The target is a bacterial J domain-containing protein, or one domain of it.

Target sequence: MNHINRCYEILGLQPGVTLEQVKQAYRDLTMVWHPDRFSHNPRLQEKAQEELKKINEAYEVLKSSTFSASANTHSSSSASSTDERSDSQKTRQSNSY

Starting nanobody, numbered sequentially along the chain: DVQLVESGGGVVQPGGSLRLSCVASGYTYRILEMGWYRQAPGKEREKVAHIIVRSLIDYADSAKGRFTISRDESKNTVYLQMNSLRPEDTAAYYCRAFVGFSGPYYWGQGTLVTVSS

A model of the two together, with the target as the first chain:
């Protein structure tokens, strides 16, 4: 898919690398484009924010594609699955930023 | 193991020019940032100029209009052309790079620039 391949290109990766490599590339790029580095120059800060937007969108596409393929094997069949909780419980740590 | 090797420092008169070079080697992934910092005696190290992914270039105010950073991808080299040098540009100049997957930052050993008559 050309869209998926472009997302890899935006992160500077070859298609088919592992999800951990995708996550690491994302972290590297968010450090490099961090807006605080450009607070002295609004034009550069705007460019950095534009680059981060592309990087975030590419990461979400790649993360979703990998997650969707994997989610089909974790169906907890039956209704309400549990467990879960798995562990923990993701909900009570509701701090999102 | 990532190495950065600077060269091109020296002693020049005010108004003179120098060209610094930094060659990167030993990296396995791409370099996401390369640039120059400087430290004068008794002062903190400060940014001079850097190139971030592809071609975004950021200069410190003290360098704007007098210094030009550029990169030769085929030689894995970044340059700093310094023109109209002033005594306050006297400092050790350090190359810094951010290498993907290997991060965080790597520093060269520095090259000394002295501007005096």
């Amino acid at each position: 898919m050309n869209h998926i391949n472009r997302c890899y290109e935006i992160l500077g990766l070859q298609p088919g690398v592992t999800l951990e490599q995708v996550k690491q590339a994302y972290r590297d790029l968010t450090m490099v484009w961090h807006p605080d580095r450009f607070s002295h120059n609004p034009r550069l800060q705007e460019k950095a924010q534009e680059e981060l937007k592309k990087i975030n969108e590419a990461y979400e596409v790649l993360k979703s594609s990998t997650f969707s393929a994997s989610a089909n094997t974790h169906s907890s069949s039956s209704a309400s699955s549990t467990d879960e909780r798995s562990d923990s419980q993701k909900t009570r740590q509701s701090n999102s930023y | 193991d990532v190495q950065l090797v600077e060269s091109g420092g020296g002693v020049v008169q005010p108004g003179g020019s120098l060209r610094l070079s930094c060659v990167a080697s030993g990296y396995t992934y791409r370099i996401l940032e390369m640039g120059w910092y400087r430290q004068a005696p008794g002062k903190e190290r400060e940014k001079v100029a850097h190139i971030i992914v592809r071609s975004l270039i950021d200069y410190a105010d003290s360098a704007k209009g007098r210094f030009t950073i550029s990169r030769d991808e085929s030689k894995n080299t970044v340059y700093l052309q310094m023109n109209s040098l002033r005594p306050e540009d006297t400092a050790a100049y350090y190359c810094r790079a951010f290498v993907g997957f290997s991060g965080p930052y790597y520093w060269g050993q520095g090259t000394l620039v002295t501007v005096s008559s």

All structures and binding effects are computed rather than measured, and may be mistaken.

## Variant E33D + F101I

In the starting design, the first baseline, Glu33 (CDR1) forms a salt bridge with target Arg37. Binder Phe101 (CDR3) lies against target Leu13, Gln21, Gln24 and Ala25, and its backbone hydrogen-bonds to target Asp28. With both edits, predicted affinity decreases. The salt bridge and backbone bond survive, but Ile101 meets target Gln24, Arg27 and Asp28, while binder Phe98 loses target Asp28. Poorer coverage without the ring may be responsible, though neither edit is isolated.

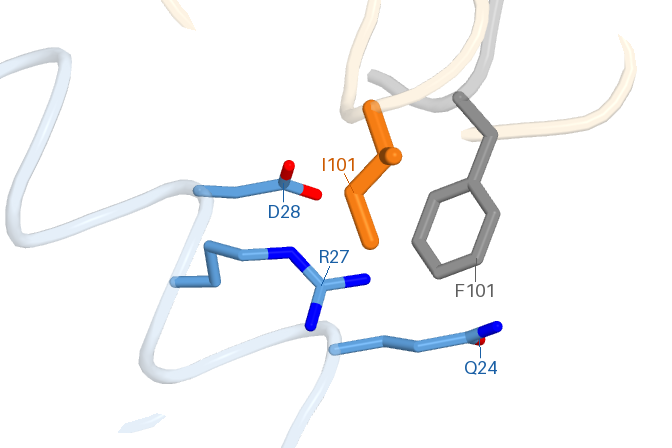
F101I near target Gln24, Arg27 and Asp28, with the old side chain gray, the new one orange and target residues blue. These views use one predicted model apiece and draw its polar contacts as dashes; the text goes by what most predictions agree on, which may be fewer bonds.

## Variant R30K

Binder Arg30 (CDR1) only grazes target Gly12. After R30K, predicted binding is essentially unchanged. Lysine keeps the positive charge and hydrogen-bonds to the backbone of target Gly12, apparently to little benefit, and the baseline stands.

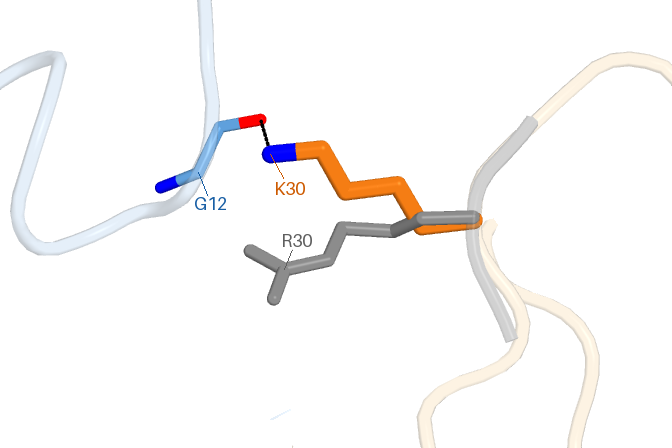
R30K beside target Gly12.

## Variant Y29H + F101D

Binder Tyr29 (CDR1) hydrogen-bonds to the backbone of target Gly12, and Phe101 covers the patch around target Ala25. In the presence of Y29H + F101D, modelled binding appears diminished. His29 finds no stable partner, while Asp101 retains only target Gln24 and the backbone bond. Either loss could matter, as could placing a carboxylate near target Asp28.

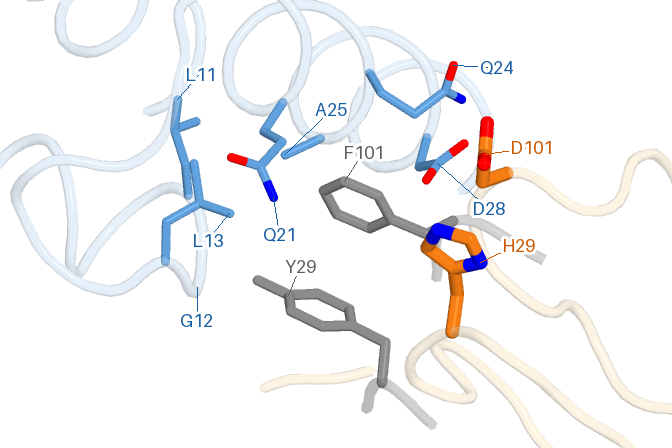
Y29H + F101D with target Leu11 to Leu13, Gln21, Gln24, Ala25 and Asp28.

## Variant L32K + I57W

Binder Leu32 (CDR1) rests on target Asp28, Leu29 and Val32, while binder Ile57 (CDR2) brushes target Leu44. Predicted recognition is far poorer than in the baseline. No reliable binding arrangement emerges. A charge on this largely nonpolar patch is a plausible cause, although the bulky tryptophan may contribute.

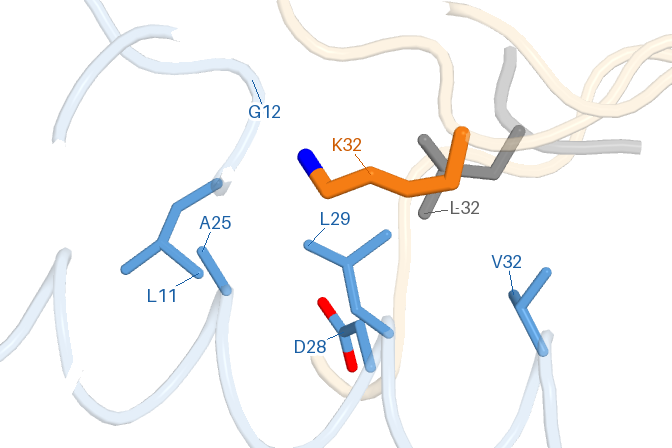
L32K near target Asp28, Leu29 and Val32.

## Variant L32R + I52V

Binder Leu32 is edited again, along with Ile52 (CDR2), which nestles against target Val32, Trp33 and Phe38. Predicted affinity falls sharply. Again the complex cannot be modelled with confidence, and the feature shared with the previous variant, a long cationic side chain at binder position 32, is the likelier cause.

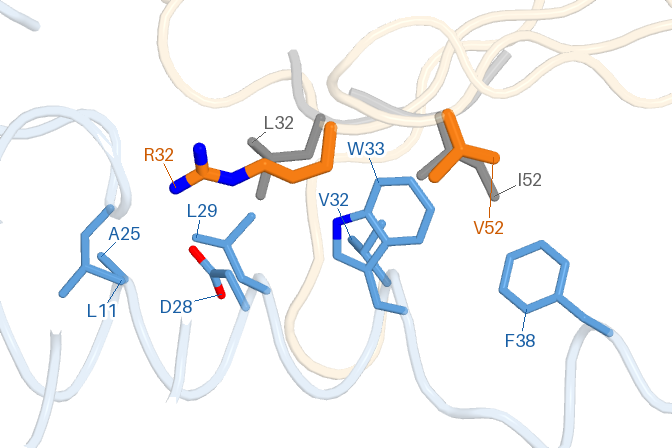
L32R + I52V near target Leu29, Val32, Trp33 and Phe38.

## Variant S55G

Binder Ser55 (CDR2) has no lasting contact with the target. After S55G, predicted binding improves, and this variant becomes the baseline. Glycine makes no contact either, and the only new encounter, binder Arg54 near target Lys54, pairs like charges. The contacts do not explain the gain; glycine may ease the loop's backbone geometry.

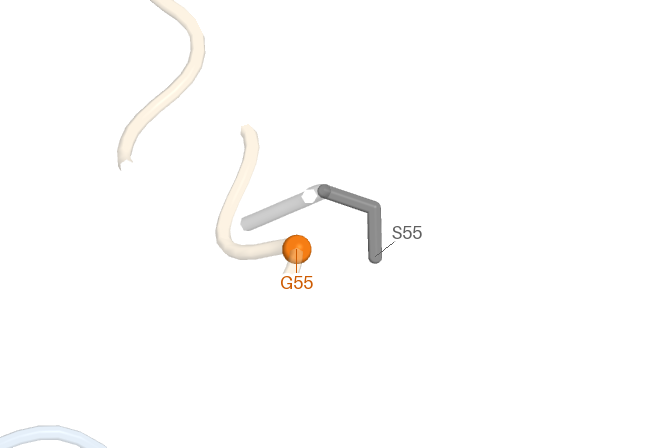
S55G, with no target residue close enough to draw.

## Variant I52V

The edit at binder Ile52, which touches target Val32, Trp33 and Phe38, now comes alone. Modelled binding appears unaffected, and isoleucine stays. Valine loses target Phe38 but keeps the other two, which seems sufficient. This points to arginine as the main liability in L32R + I52V.

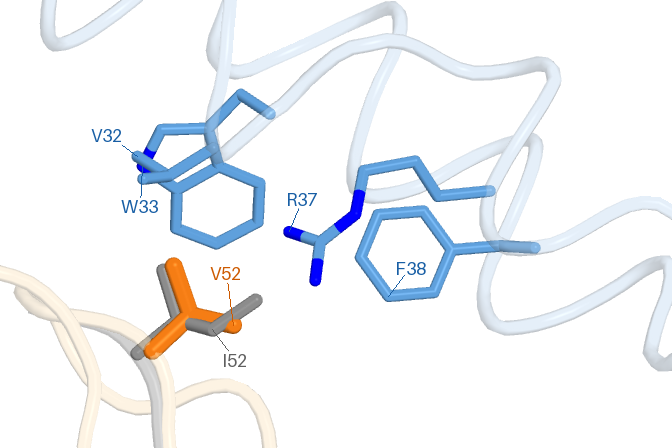
I52V with target Val32, Trp33, Arg37 and Phe38.

## Variant F101Q + G103S

In this baseline, binder Phe101 contacts target Gln21, Gln24 and Ala25, while Gly103 (CDR3) has no regular partner. Predicted recognition is poorer. Gln101 keeps only the backbone bond to target Asp28, and Ser103 adds no contact. Lost ring packing is a reasonable explanation, but serine may share the blame.

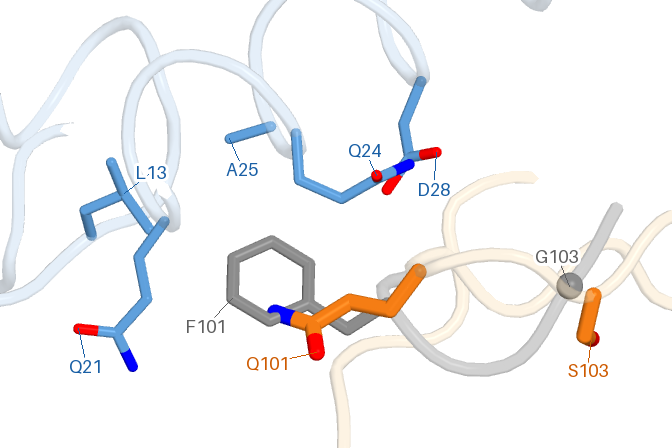
F101Q + G103S with target Leu13, Gln21, Gln24, Ala25 and Asp28.

## Variant R54G + F101G

Binder Arg54 (CDR2) lies along target Glu51 and forms a salt bridge with it, near target Lys54; binder Phe101 occupies its usual patch. With both replaced by glycine, predicted affinity decreases. Only the backbone bond to target Asp28 remains from these positions. Losing the charge pair, the aromatic surface or both probably accounts for the decline.

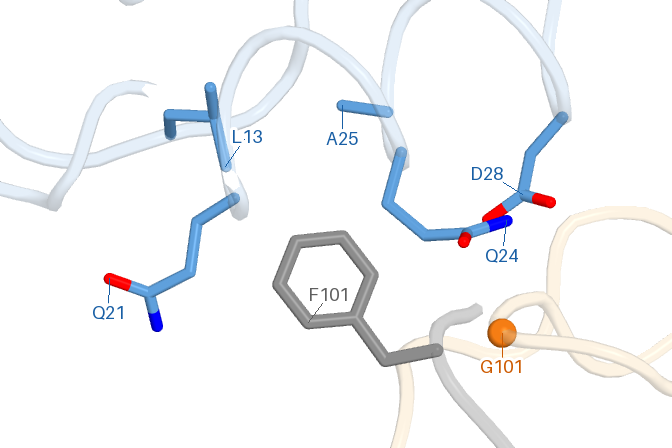
F101G with target Leu13, Gln21, Gln24, Ala25 and Asp28.

## Variant D58T

Binder Asp58 (CDR2) hydrogen-bonds to target His40 and leans on target Leu44. After D58T, predicted binding is reduced. Threonine preserves the leucine contact but loses the hydrogen bond, suggesting that the carboxylate's reach or charge suits this target loop.

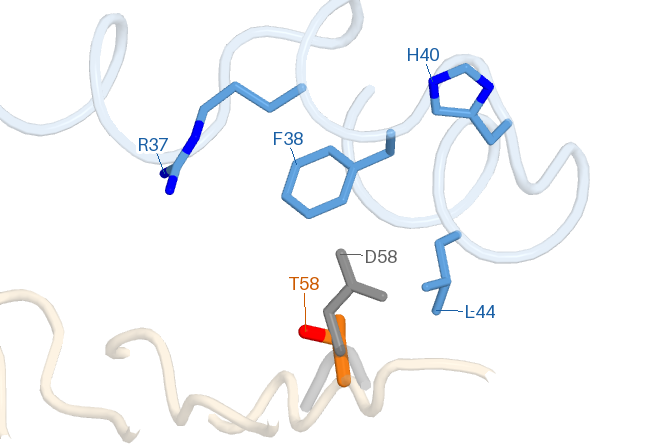
D58T with target Arg37, Phe38, His40 and Leu44.

## Variant G55M + F101I

Binder Gly55 makes no persistent contact, whereas Phe101 spans target Gln21, Gln24 and Ala25. With G55M + F101I, modelled binding appears greatly diminished. Met55 gains no partner, and Ile101 keeps only target Gln24 and the backbone bond. The drop exceeds that of the earlier variant containing F101I, so giving up the loop's glycine may add to the cost.

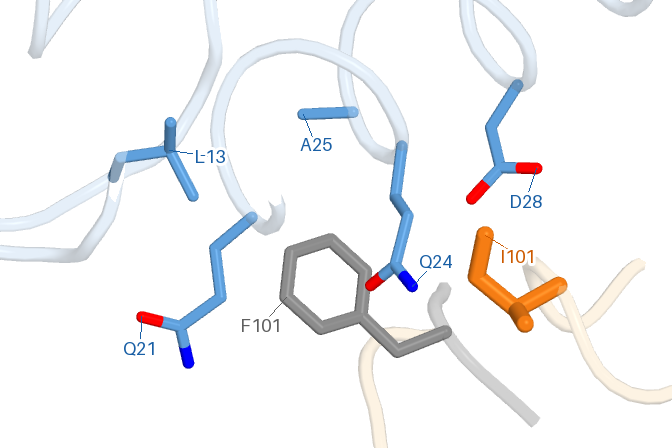
F101I with target Leu13, Gln21, Gln24, Ala25 and Asp28.

## Variant V53Y

Binder Val53 (CDR2) lightly touches target Leu29 and Trp33. In the V53Y variant, predicted recognition is poorer. Tyrosine sits more fully against target Leu29 but no longer registers against Trp33. The contacts offer no clear explanation, though the ring may be too large here.

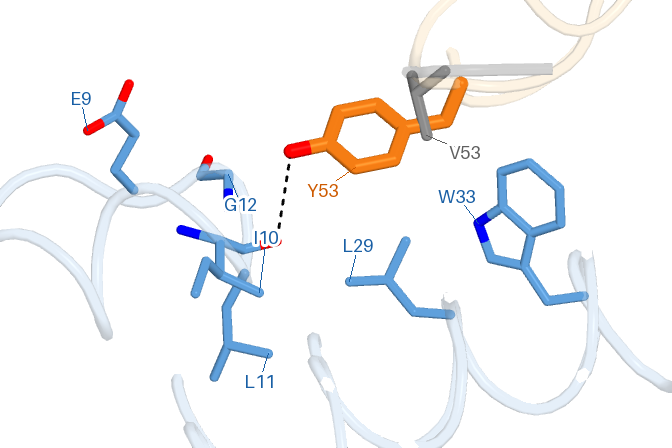
V53Y with target Glu9 to Gly12, Leu29 and Trp33.

## Variant L32K + F98E

Binder Leu32 and Phe98 (CDR3) share target Asp28 and Val32, and they also reach target Leu29 and Met31, respectively. With both edited, predicted affinity drops steeply. No dependable complex results, as with every charged residue tried at binder position 32. Burying charges against this helix face is probably costly, and glutamate may also repel target Asp28.

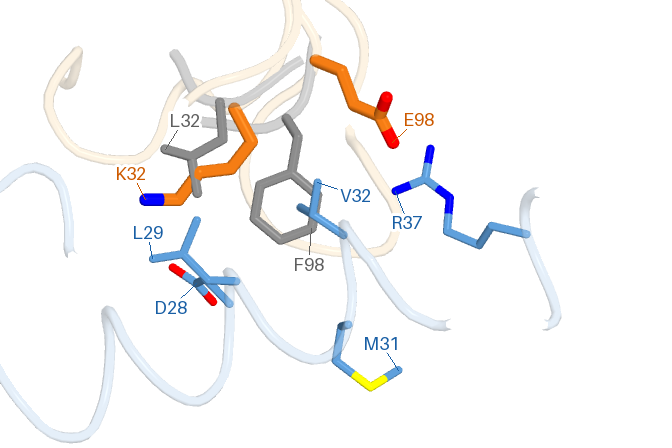
L32K + F98E with target Asp28, Leu29, Met31, Val32 and Arg37.

## Variant L32V + L56G

Binder Leu32 meets target Asp28, Leu29 and Val32, while binder Leu56 (CDR2) contacts target Trp33, Phe38, Leu44 and Lys47. After L32V + L56G, predicted binding improves, and both edits enter the baseline. The new valine touches only target Val32, and Gly56 just skims target Trp33. However, binder Arg30 now hydrogen-bonds to the backbone of target Leu11, and the backbone of binder Val53 to target Trp33. Smaller side chains may let the loops settle closer, though neither edit can be credited separately.

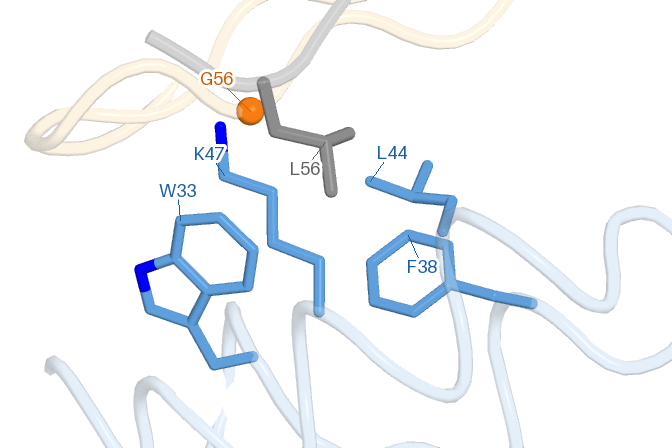
L56G with target Trp33, Phe38, Leu44 and Lys47.

## Variant R30Q

Binder Arg30 now has its hydrogen bond to the backbone of target Leu11. In the presence of R30Q, modelled binding appears diminished. Glutamine only brushes target Leu11, Gly12 and Leu29, and binder Tyr29 loses its bond to target Gly12. Since lysine was tolerated earlier, a long cationic donor seems to suit this stretch of backbone.

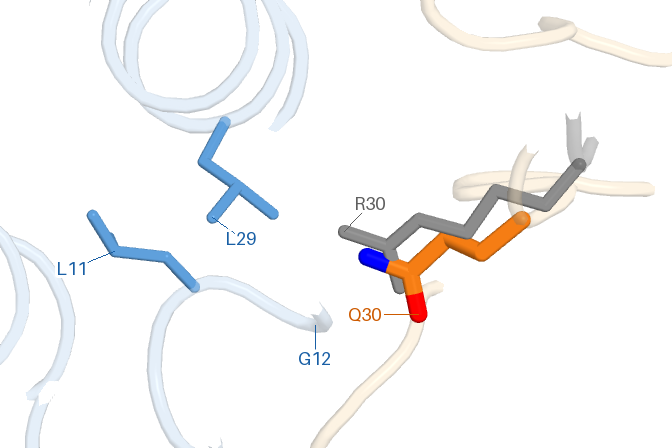
R30Q with target Leu11, Gly12 and Leu29.

## Variant G103S

Binder Gly103, still without a stable partner, is now edited alone. Predicted recognition is poorer than in the baseline. Serine adds no contact, and binder Tyr29 loses its bond to target Gly12, suggesting an indirect effect through loop shape. The decline of F101Q + G103S therefore cannot be assigned to glutamine alone.

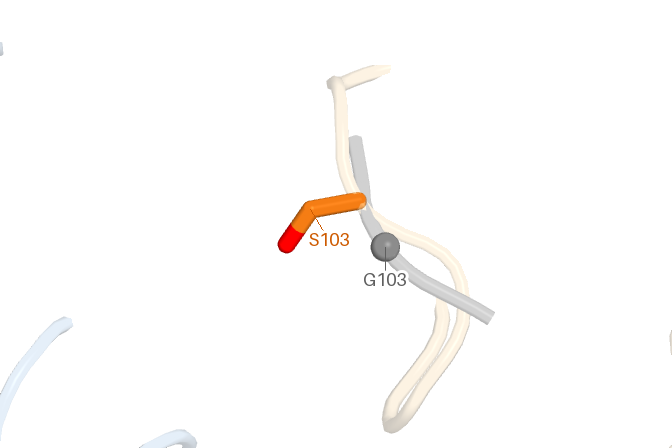
G103S, with no target residue within drawing range.

## Variant R54K + R96S

Binder Arg54 contacts target Ile10 and forms its salt bridge with target Glu51, while binder Arg96 (CDR3) sits near the like-charged target Arg37. With both edits, predicted affinity decreases. Ser96 removes that apparent repulsion, and the new lysine hydrogen-bonds to target Glu9, Ile10 and Lys47. Yet the salt bridge disappears, as does the bond from binder Tyr29 to target Gly12, and these losses may outweigh the gains.

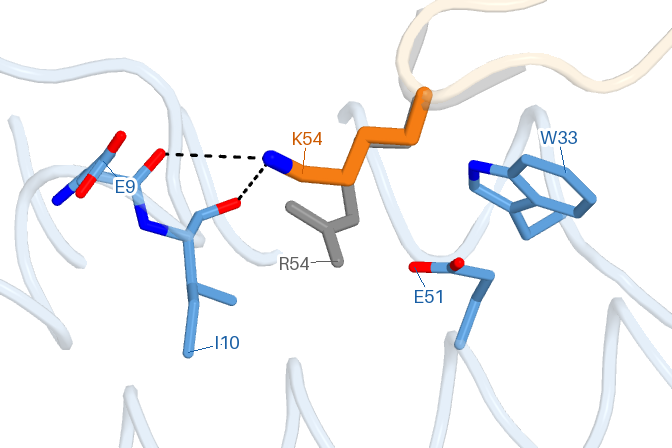
R54K with target Glu9, Ile10, Trp33 and Glu51.

## Variant P104Q

Binder Pro104 (CDR3) has no consistent contact with the target. After P104Q, predicted binding improves, and the edit joins the baseline. Glutamine has no partner either, so direct contacts do not explain the result. Releasing proline's backbone constraint may help the loop fit.

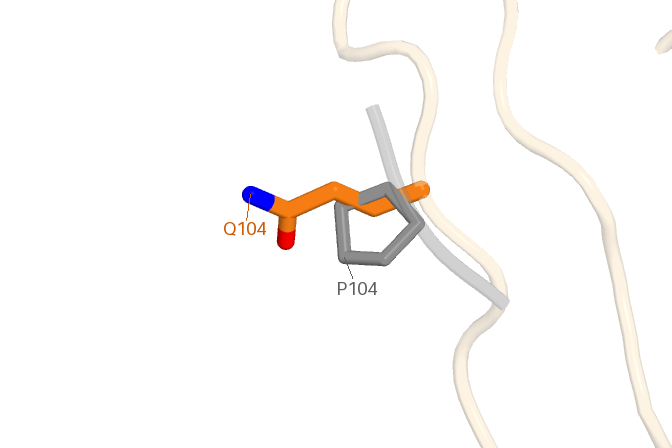
P104Q, with no target residue near enough to show.

## Variant F98R

Binder Phe98 lies across target Asp28, Met31 and Val32. In the presence of F98R, modelled binding appears greatly diminished. Arginine keeps only target Met31 and approaches the like-charged target Arg37. The binder shifts, giving its Arg54 new contacts but pulling its Tyr29 from target Leu11, Gly12 and Leu13. Lost nonpolar packing and charge repulsion are the likely causes.

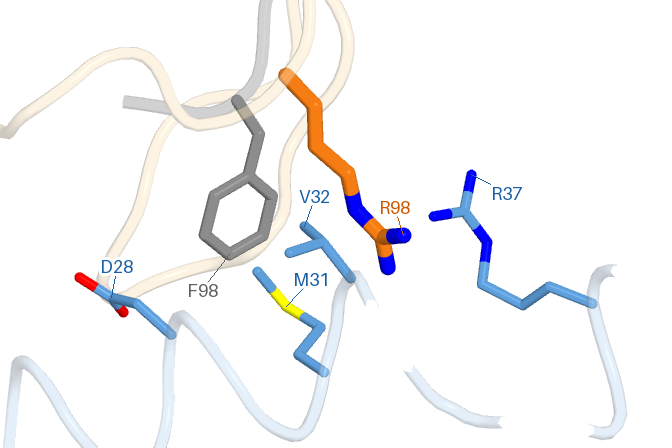
F98R with target Asp28, Met31, Val32 and Arg37.

## What the target asks of a binder

The best design carries L32V + S55G + L56G + P104Q. It is predicted to bind far better than the starting nanobody, with a confidently modelled interface.

Final sequence: DVQLVESGGGVVQPGGSLRLSCVASGYTYRIVEMGWYRQAPGKEREKVAHIIVRGGIDYADSAKGRFTISRDESKNTVYLQMNSLRPEDTAAYYCRAFVGFSGQYYWGQGTLVTVSS

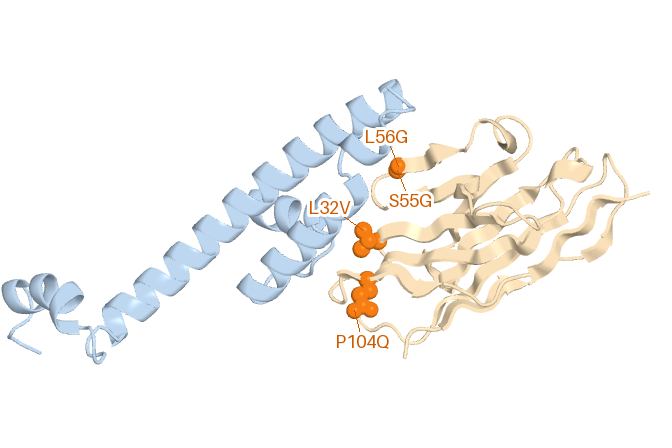
The final complex, with the target pale blue, the binder pale orange and changed side chains as orange spheres.

The predictions favor a nonpolar center around target Val32, supplied by binder Phe98, a compact aliphatic residue at 32, and isoleucine or valine at 52. Binder Phe101 extends this coverage toward target Ala25. Every variant replacing it fares worse, although each carries a second edit.

Around that center, the favored binder keeps specific polar partners: Tyr29 and Arg30 for the target backbone at Leu11 and Gly12, Arg54 for target Glu51, and Asp58 for target His40 and Asn41. Binder Glu33 and Tyr105 both engage target Arg37 in the final model. Loop freedom also seems valuable, with glycine at binder positions 55 and 103, glutamine at 104, and glycine at 56 when paired with valine at 32.

The predictions argue most strongly against charges at binder positions 32 and 98, and also against a bulky ring at 53 or the loss of the glycines at 55 and 103. Added contact is not enough here, since every retained edit has the same or fewer direct contacts than the residue it replaces.